The target was an Imm59 family immunity protein from Listeria, or possibly one domain of it. The site under study was a stretch of strands and adjoining loops, and the binder was an antibody Fv.

Target sequence: MKRIDELQNIIYVEKLPVNVYNDHDLQPFEVVLQKEEERYQVFSTNERAGLQGIIVNFHSEEEAFEDMIMKARLMKKNYY

Starting design: VH: EVQLVESGGGLVQPGGSLRLSCAASGFSISSSSMSWVRQAPGKGLEWVASIRLSINKIDYADSVKGRFTISADTSKNTAYLQMNSLRAEDTAVYYCARLSESGRYFVLWGQGTLVTVSS VL: DIQMTQSPSSLSASVGDRVTITCRASQDIIFFLAWYQQKPGKAPKLLIYSASNLQSGVPSRFSGSGSGTDFTLTISSLQPEDFATYYCQQGANSRFTFGQGTKVEIK

Here is the predicted structure of the unmutated complex.
Amino acid sequence: MKRIDELQNIIYVEKLPVNVYNDHDLQPFEVVLQKEEERYQVFSTNERAGLQGIIVNFHSEEEAFEDMIMKARLMKKNYY
Amino acid sequence: EVQLVESGGGLVQPGGSLRLSCAASGFSISSSSMSWVRQAPGKGLEWVASIRLSINKIDYADSVKGRFTISADTSKNTAYLQMNSLRAEDTAVYYCARLSESGRYFVLWGQGTLVTVSS
Amino acid sequence: DIQMTQSPSSLSASVGDRVTITCRASQDIIFFLAWYQQKPGKAPKLLIYSASNLQSGVPSRFSGSGSGTDFTLTISSLQPEDFATYYCQQGANSRFTFGQGTKVEIK
């Protein structure tokens, strides 16, 4: 099983609040992973679905998923 | 060469139907998101419809919902716009466009095909 | 839907002038804004994406700035080939909307 498949399973099993590859319109209190050009970007949304904090860029999809999961677990703990 | 070529435009009466084609070359539409954007003569740009093939998600502008259908045939590397119940206000140049990888920006445009809806 | 309002609707300027066009969104769109150039009889061409990123092949005299609701396109030294209509577009949601356009005429 590829590491990405394992990470996607974690998202599913833990019911993490994420938006992966713009699969739905932005919602409040989610962690967003998107790809633009050669970069994977991760950021969180606030109560108005605007930017919470900063956007972090990765060259690796795996590293971006790891960062998203870490942030989404915290998001879930704090707001869910 | 990476390009999009629209075809199928023409003159049609109100209430009629027309099917537009968007042939892609130099890349595969199966890994892309495709859109139609129109421009009435002398007017601005209006997004019409998008298809995100990777997740099979389709979106329509309210002005065309229920009348227009976007689709794609990956074996022909072609997107389509089926336009039914056409109205005079549908008169425009119709561009097909490829969305950026994030699905947020129109990064590649065809040259457009003119649709005229008139009695 | 997110309304995009451009200002001005048109302008006339001389070669070498600094030109500024603004775009305002009716709600927070983070940085999900693009600028397009359209010359008469031609398809639009992407200039700027993600508010400030220059598309490949676009001259460096074009730049974009802004975030949230207020965005600006700047042409630092206007050239004869920059006579065109410019559009902003929000990509924050799947119901894409454009500004009404700004026509730039060269004196």
């Amino acid at each position: 099983m590829k590491r990405i498949d394992e990470l996607q399973n974690i998202i599913y099993v833990e019911k993490l609040p994420v938006n992966v590859y713009n699969d739905h319109d932005l919602q409040p209190f989610e962690v967003v992973l998107q790809k633009e050009e050669e970069r994977y970007q991760v950021f969180s949304t606030n109560e108005r679905a605007g930017l919470q904090g900063i956007i972090v860029n990765f060259h690796s999809e795996e590293e971006a998923f790891e960062d998203m999961i870490m942030k989404a677990r915290l998001m879930k703990k704090n707001y869910y | 060469e990476v390009q999009l070529v629209e075809s199928g435009g023409g003159l049609v009466q109100p209430g009629g139907s027309l099917r537009l084609s968007c042939a892609a070359s130099g890349f595969s539409i199966s890994s892309s998101s495709m859109s139609w954007v129109r421009q009435a003569p002398g007017k601005g740009l209006e997004w019409v419809a998008s298809i995100r093939l990777s997740i099979n998600k389709i979106d329509y502008a309210d002005s065309v919902k229920g009348r227009f259908t976007i689709s794609a045939d990956t074996s022909k590397n072609t997107a389509y716009l089926q336009m039914n119940s056409l109205r005079a206000e549908d008169t425009a140049v119709y561009y097909c466009a490829r969305l950026s990888e994030s699905g947020r920006y129109f990064v590649l445009w065809g040259q457009g095909t003119l649709v005229t809806v008139s009695s | 839907d997110i309304q995009m309002t451009q200002s001005p609707s048109s302008l006339s300027a001389s070669v070498g002038d600094r030109v500024t066009i603004t775009c305002r969104a009716s709600q927070d769109i983070i940085f999900f804004l693009a600028w397009y150039q359209q010359k008469p009889g031609k398809a639009p061409k992407l200039l700027i994406y993600s508010a400030s990123n220059l598309q490949s092949g676009v001259p460096s005299r074009f730049s974009g700035s802004g975030s949230g609701t207020d965005f600006t396109l700047t042409i630092s030294s206007l050239q004869p080939e920059d006579f065109a209509t410019y559009y902003c577009q929000q990509g924050a949601n799947s119901r894409f909307t454009f500004g009404q356009g700004t026509k730039v005429e060269i004196k």

Binder residues are marked HC (heavy chain) or LC (light chain) and numbered sequentially along each chain; unmarked residues belong to the target. The site included a loop running from Tyr21 to Leu26, a largely charged segment from Gln34 to Glu38, and a nonpolar patch formed by Phe43, Gly50 and Leu51. All structures and outcomes were computed, not measured in an experiment. Each mutant was built on and compared with the best design so far, called the template, and its changes were kept only if it became the new template.

The first mutant changed HC lysine 57 to arginine and LC phenylalanine 32 to glutamate, and predicted binding was sharply reduced. No reliable bound structure emerged. LC Phe32 had rested against Gln34 and Phe43, so replacing its ring with a charge may have been costly, although the two changes were not separated.

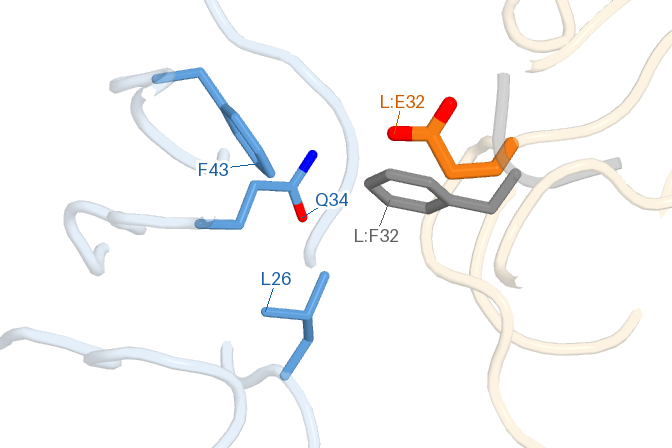
LC phenylalanine 32 to glutamate near Leu26, Gln34 and Phe43, with the old side chain in gray, the new one in orange and target residues in blue. In every panel, a dashed line is a polar contact in that particular model; the text follows the consensus of the predictions, so the two can differ.

Changing LC isoleucine 30 to methionine gave a poorer predicted binder. Methionine kept the contacts with Phe43, Gly50 and Leu51 and also reached Leu26, so lost contacts did not explain the result. The patch may favor the more rigid, branched isoleucine.

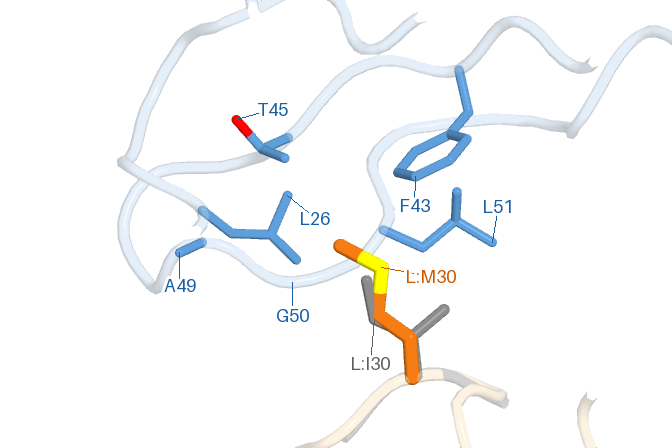
LC isoleucine 30 to methionine beside Leu26, Phe43, Gly50 and Leu51.

With HC isoleucine 55 to arginine and LC asparagine 93 to glutamine, predicted binding improved, and this mutant became the template. In CDR-H2, isoleucine had merely touched Asp23, whereas arginine formed a salt bridge with it and lay against Tyr21. LC Gln93 contacted Asp25 as asparagine had. The new charge pair was the likelier contributor, though it was not tested alone.

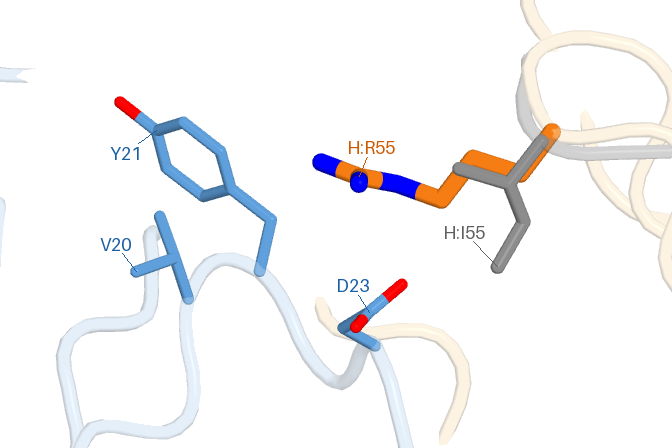
HC isoleucine 55 to arginine with Val20, Tyr21 and Asp23.

A mutant combining HC arginine 52 to glycine, HC serine 102 to glutamine and LC alanine 92 to glutamate underperformed badly in silico. The complex could not be modelled with confidence. HC Arg52 had hydrogen-bonded to the backbone of Tyr21 and Asn22, and HC Ser102 to Asn22, Lys35 and Glu36. Glycine could not replace arginine's side-chain bonds, and LC Glu92 put an acid near Asp25, but no single cause could be assigned.

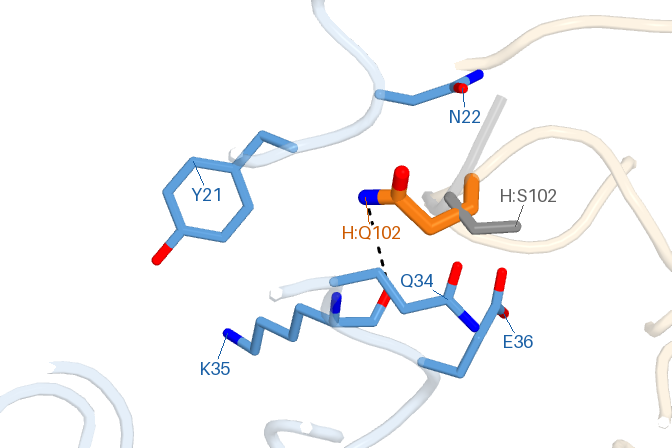
HC serine 102 to glutamine among Tyr21, Asn22, Gln34, Lys35 and Glu36.

The change of LC aspartate 28 to tyrosine was predicted to impair binding. This CDR-L1 residue traded its contact with Gly50 for one with Arg48, suggesting that the bulky ring fitted less well at the edge of the nonpolar patch.

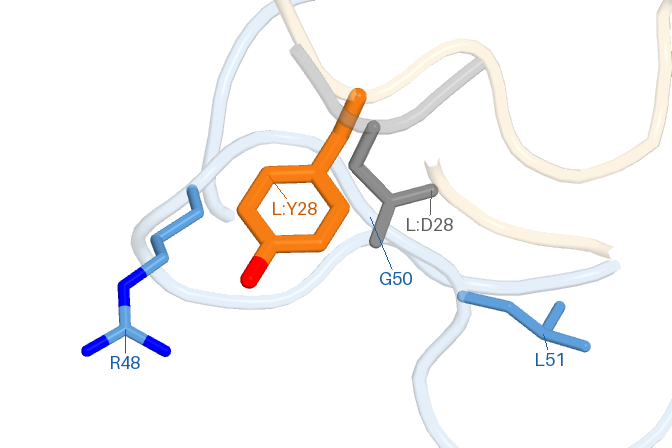
LC aspartate 28 to tyrosine near Arg48, Gly50 and Leu51.

HC glutamate 101 to histidine, together with LC aspartate 28 to serine, greatly reduced predicted binding. Histidine still touched Lys35 but lacked glutamate's salt bridge to it and its hydrogen bond to the Glu37 backbone. LC Ser28 only grazed Gly50. Either change could have contributed.

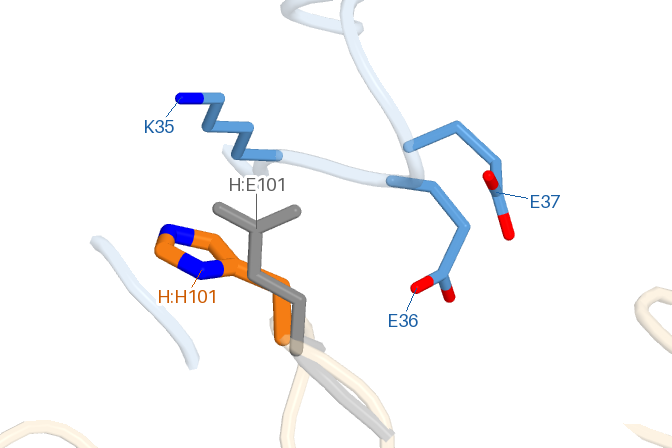
HC glutamate 101 to histidine beside Lys35, Glu36 and Glu37.

Changing HC lysine 57 to arginine, LC alanine 92 to valine and LC glutamine 93 to asparagine left predicted binding essentially unchanged. Where lysine had only brushed Asp23, arginine bonded to the Asn22 backbone and paired with Asp25. Meanwhile LC Asn93 drew back from Asp25, LC Val92 scarcely reached Leu26, and LC Phe32 lost its Leu26 contact. Gains and losses may have cancelled.

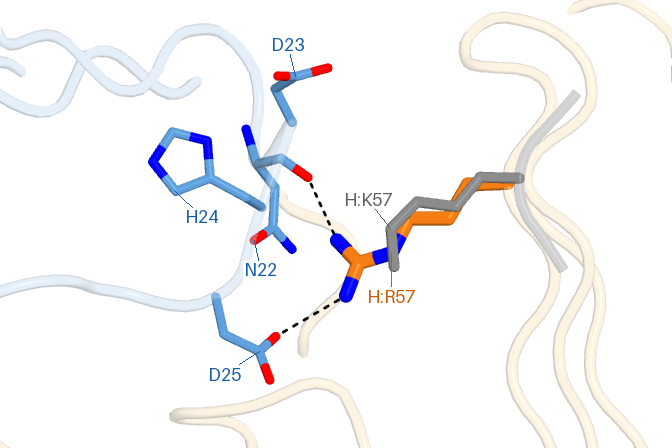
HC lysine 57 to arginine along Asn22, Asp23, His24 and Asp25.

The next mutant carried HC serine 100 to glutamate, HC serine 102 to glutamine and LC serine 94 to asparagine, and it performed about like the template in silico. HC Glu100 made no stable contact. HC Gln102 kept bonds to Asn22 and Lys35 but not Glu36, and HC Glu101 lost its salt bridge. LC Asn94 added a bond to Asn22 while still holding Asp25, which perhaps compensated. Glutamine at HC 102 was thus tolerable in this setting.

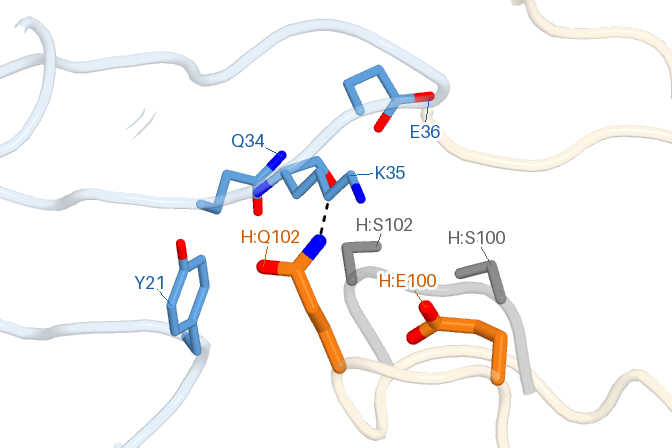
HC serine 102 to glutamine and HC serine 100 to glutamate with Tyr21, Gln34, Lys35 and Glu36.

After HC glutamate 101 to tryptophan, LC tyrosine 49 to arginine and LC alanine 92 to lysine, predicted binding was again about the same. Tryptophan left Lys35 for Tyr21, LC Arg49 lost tyrosine's contact with Glu37, and HC Ser102 lost its bonds to Lys35 and Glu36. In exchange, LC Lys92 lay against Leu26 and bonded to the Ala49 backbone. The Lys35 salt bridge therefore appeared replaceable when other contacts formed.

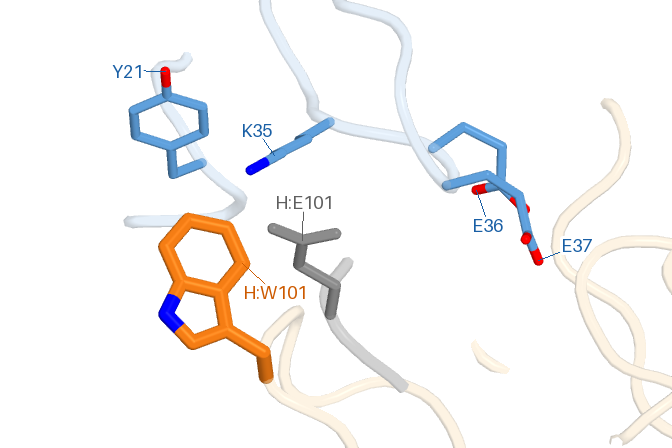
HC glutamate 101 to tryptophan near Tyr21, Lys35, Glu36 and Glu37.

HC serine 33 to glycine produced a better predicted binder, which became the template. Neither residue at this CDR-H1 position made steady contact with the target. Elsewhere, HC Lys57 settled against Asp23, HC Glu101 bonded to the Glu38 backbone and LC Ile30 reached Leu26. The effect was presumably indirect, with glycine giving neighboring loops room to adjust.

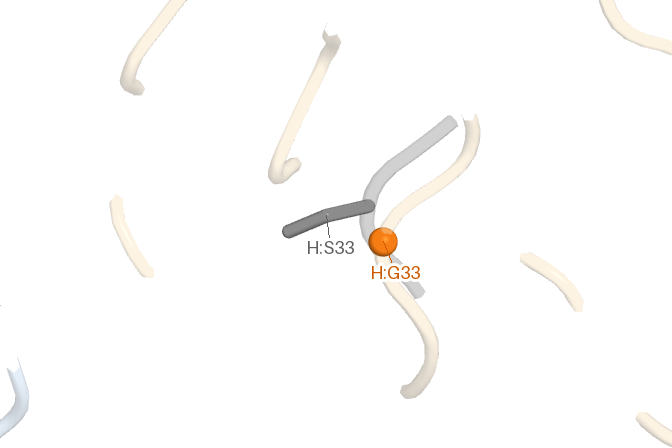
HC serine 33 to glycine, with no target residue close enough to be drawn.

On its own, HC lysine 57 to arginine made no clear difference to predicted binding. Arginine kept the Asp23 contact and added His24, hydrogen bonds to Asn22 and a salt bridge with Asp25. However, HC Glu101 released Glu38 and LC Ile30 released Leu26, so a richer local network brought no net gain.

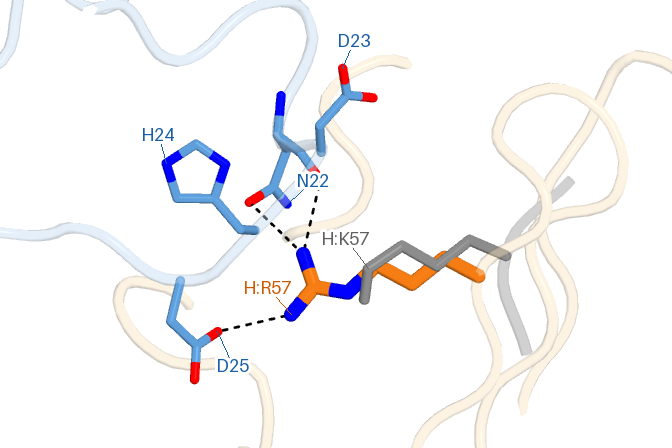
HC lysine 57 to arginine beside Asn22, Asp23, His24 and Asp25.

Together, HC arginine 52 to histidine, HC serine 102 to isoleucine and LC isoleucine 30 to leucine were predicted to impair binding severely. No dependable binding mode was found. Histidine may have been too short to reach the Tyr21 and Asn22 backbone, HC Ile102 had no hydroxyl for Glu36, and leucine altered the shape facing the nonpolar patch. These effects could not be separated.

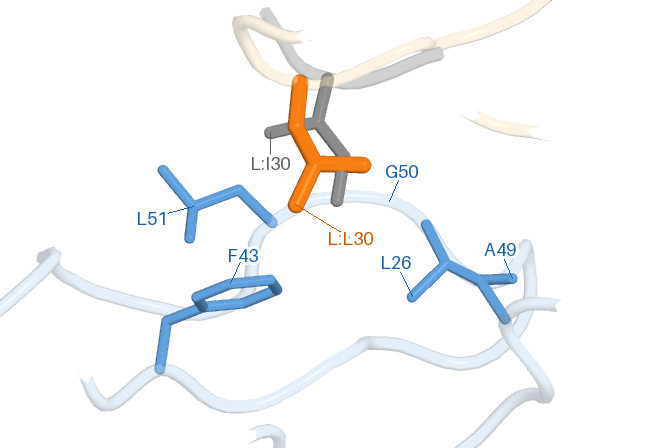
LC isoleucine 30 to leucine near Leu26, Phe43, Gly50 and Leu51.

LC alanine 92 to valine was roughly neutral in silico. Valine made firmer contact with Leu26 than alanine had, but LC Ile30 and LC Phe32 both lost theirs, as though one nonpolar contact had simply displaced others.

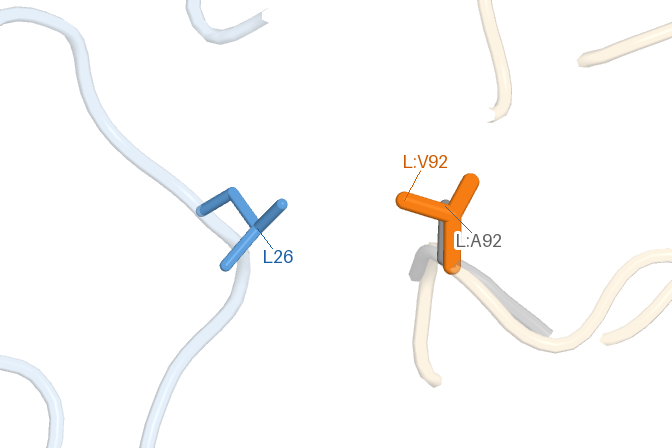
LC alanine 92 to valine beside Leu26.

The combination of HC arginine 55 to isoleucine, HC serine 100 to threonine and LC glutamine 93 to asparagine was a much poorer predicted binder. HC Ile55 gave up the Asp23 salt bridge and the Tyr21 contact, although HC Thr100 bonded to Glu36 and LC Asn93 still met Asp25. The mutant undid the earlier beneficial pair of changes, adding indirect support for arginine at HC 55.

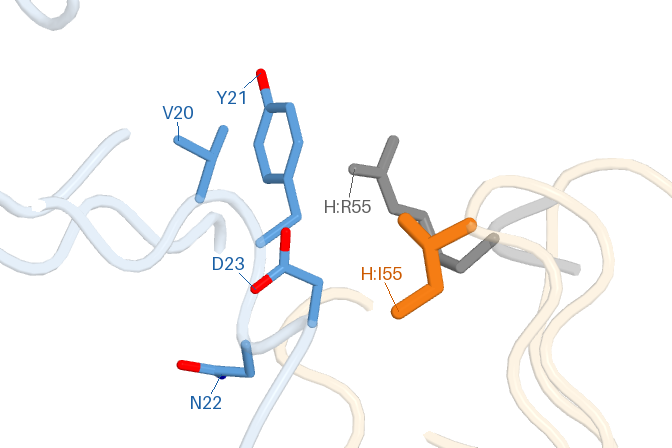
HC arginine 55 to isoleucine with Val20, Tyr21, Asn22 and Asp23.

Changing HC lysine 57 to tyrosine and LC glutamine 93 to lysine reduced predicted binding. Tyrosine lost the Asp23 contact, and LC Lys93 touched Asp25 as glutamine had, without forming a salt bridge. Removing a positive charge from beside Asp23 may have hurt, and the charge added at LC 93 evidently did not rescue the mutant.

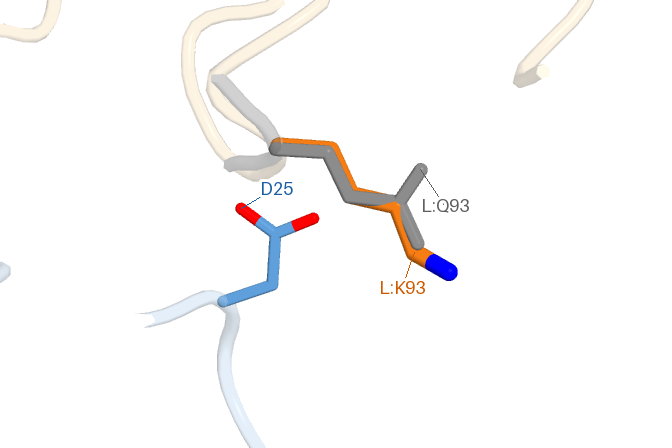
LC glutamine 93 to lysine beside Asp25.

A mutant with HC arginine 55 to lysine, HC serine 102 to arginine and LC tyrosine 49 to phenylalanine underperformed by a wide margin in silico. Its placement on the target was uncertain. The template residues had engaged Tyr21 and Asp23, the Asn22, Lys35 and Glu36 cluster, and Glu37, respectively. A long cation at HC 102, next to Lys35, was a plausible but unproven cause.

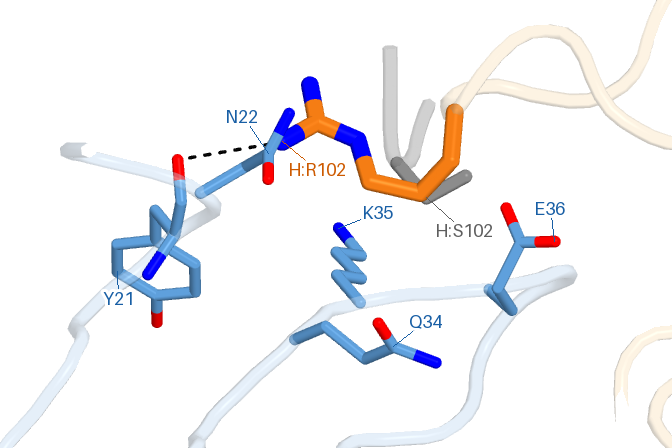
HC serine 102 to arginine among Tyr21, Asn22, Gln34, Lys35 and Glu36.

HC lysine 57 to arginine, LC phenylalanine 31 to lysine and LC glutamine 55 to lysine together outperformed the template in silico, and the mutant replaced it. HC Arg57 again bonded to Asn22 and paired with Asp25. LC Lys31 gave up phenylalanine's contact with the target's Ile55, while LC Lys55 came just within reach of Glu37. Because the arginine alone had been neutral, the gain probably required one or both lysines, perhaps through general attraction to this acidic site.

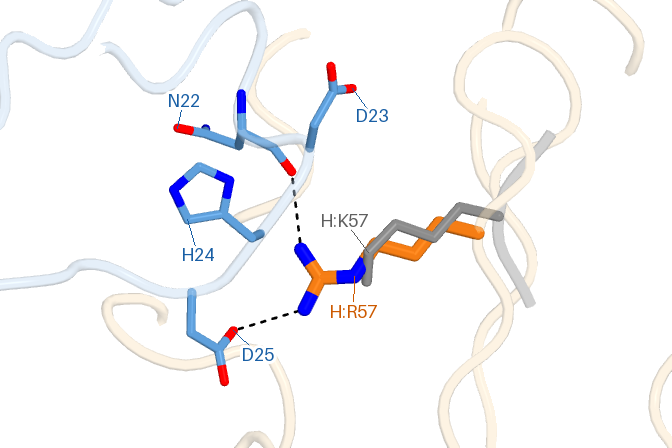
HC lysine 57 to arginine against Asn22, Asp23, His24 and Asp25.

With HC serine 54 to aspartate, HC serine 100 to glycine and HC arginine 104 to asparagine, predicted binding was markedly reduced. HC Gly100 lost the hydrogen bond to Glu36, and HC Asn104 lost the one to Gln34. HC Asp54 made no stable contact, but neighboring HC Arg55 lost its Asp23 salt bridge. These losses and the more negative charge may all have contributed.

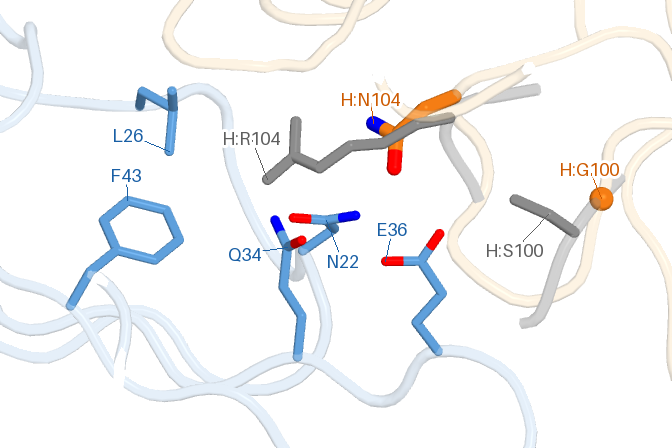
HC arginine 104 to asparagine and HC serine 100 to glycine near Asn22, Gln34 and Glu36.

The best design overall carried HC Gly33, HC Arg55, HC Arg57, LC Lys31, LC Lys55 and LC Gln93. It was a far better predicted binder than the starting design, and its interface was modelled with confidence.

Final design: VH: EVQLVESGGGLVQPGGSLRLSCAASGFSISSSGMSWVRQAPGKGLEWVASIRLSRNRIDYADSVKGRFTISADTSKNTAYLQMNSLRAEDTAVYYCARLSESGRYFVLWGQGTLVTVSS VL: DIQMTQSPSSLSASVGDRVTITCRASQDIIKFLAWYQQKPGKAPKLLIYSASNLKSGVPSRFSGSGSGTDFTLTISSLQPEDFATYYCQQGAQSRFTFGQGTKVEIK

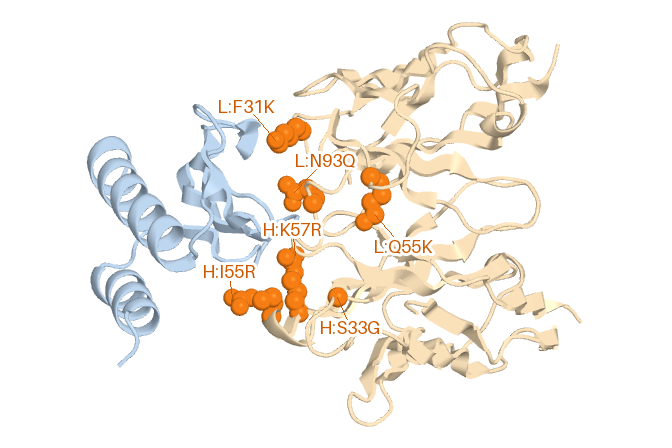
The whole final complex, with the target in pale blue, the binder in pale orange and side chains that differ from the start as orange spheres.

Overall, the predictions favored a positively charged CDR-H2 facing the Tyr21 to Asp25 loop: HC Arg52 for the backbone, HC Arg55 for Asp23 and, in combination with the new LC lysines, HC Arg57 for Asp25. LC Gln93 and LC Ser94 met Asp25 with neutral polar groups. In CDR-H3, HC Ser100, HC Glu101, HC Ser102 and HC Arg104 supplied polar contacts along Gln34 to Glu38, although some could be exchanged without a net predicted loss. The patch around Phe43 was best served by branched LC Ile30 and aromatic LC Phe32, with LC Asp28 at its edge, and glycine was preferred to serine at HC 33.

The predictions argued directly against methionine at LC 30 and tyrosine at LC 28. Less certainly, because the changes came in groups, they disfavored replacing HC Arg52 or HC Arg55, putting isoleucine or arginine at HC 102, placing an acid at LC 32 and stripping polar contacts from CDR-H3. Additional contacts did not by themselves improve predicted binding, particularly when others were lost elsewhere.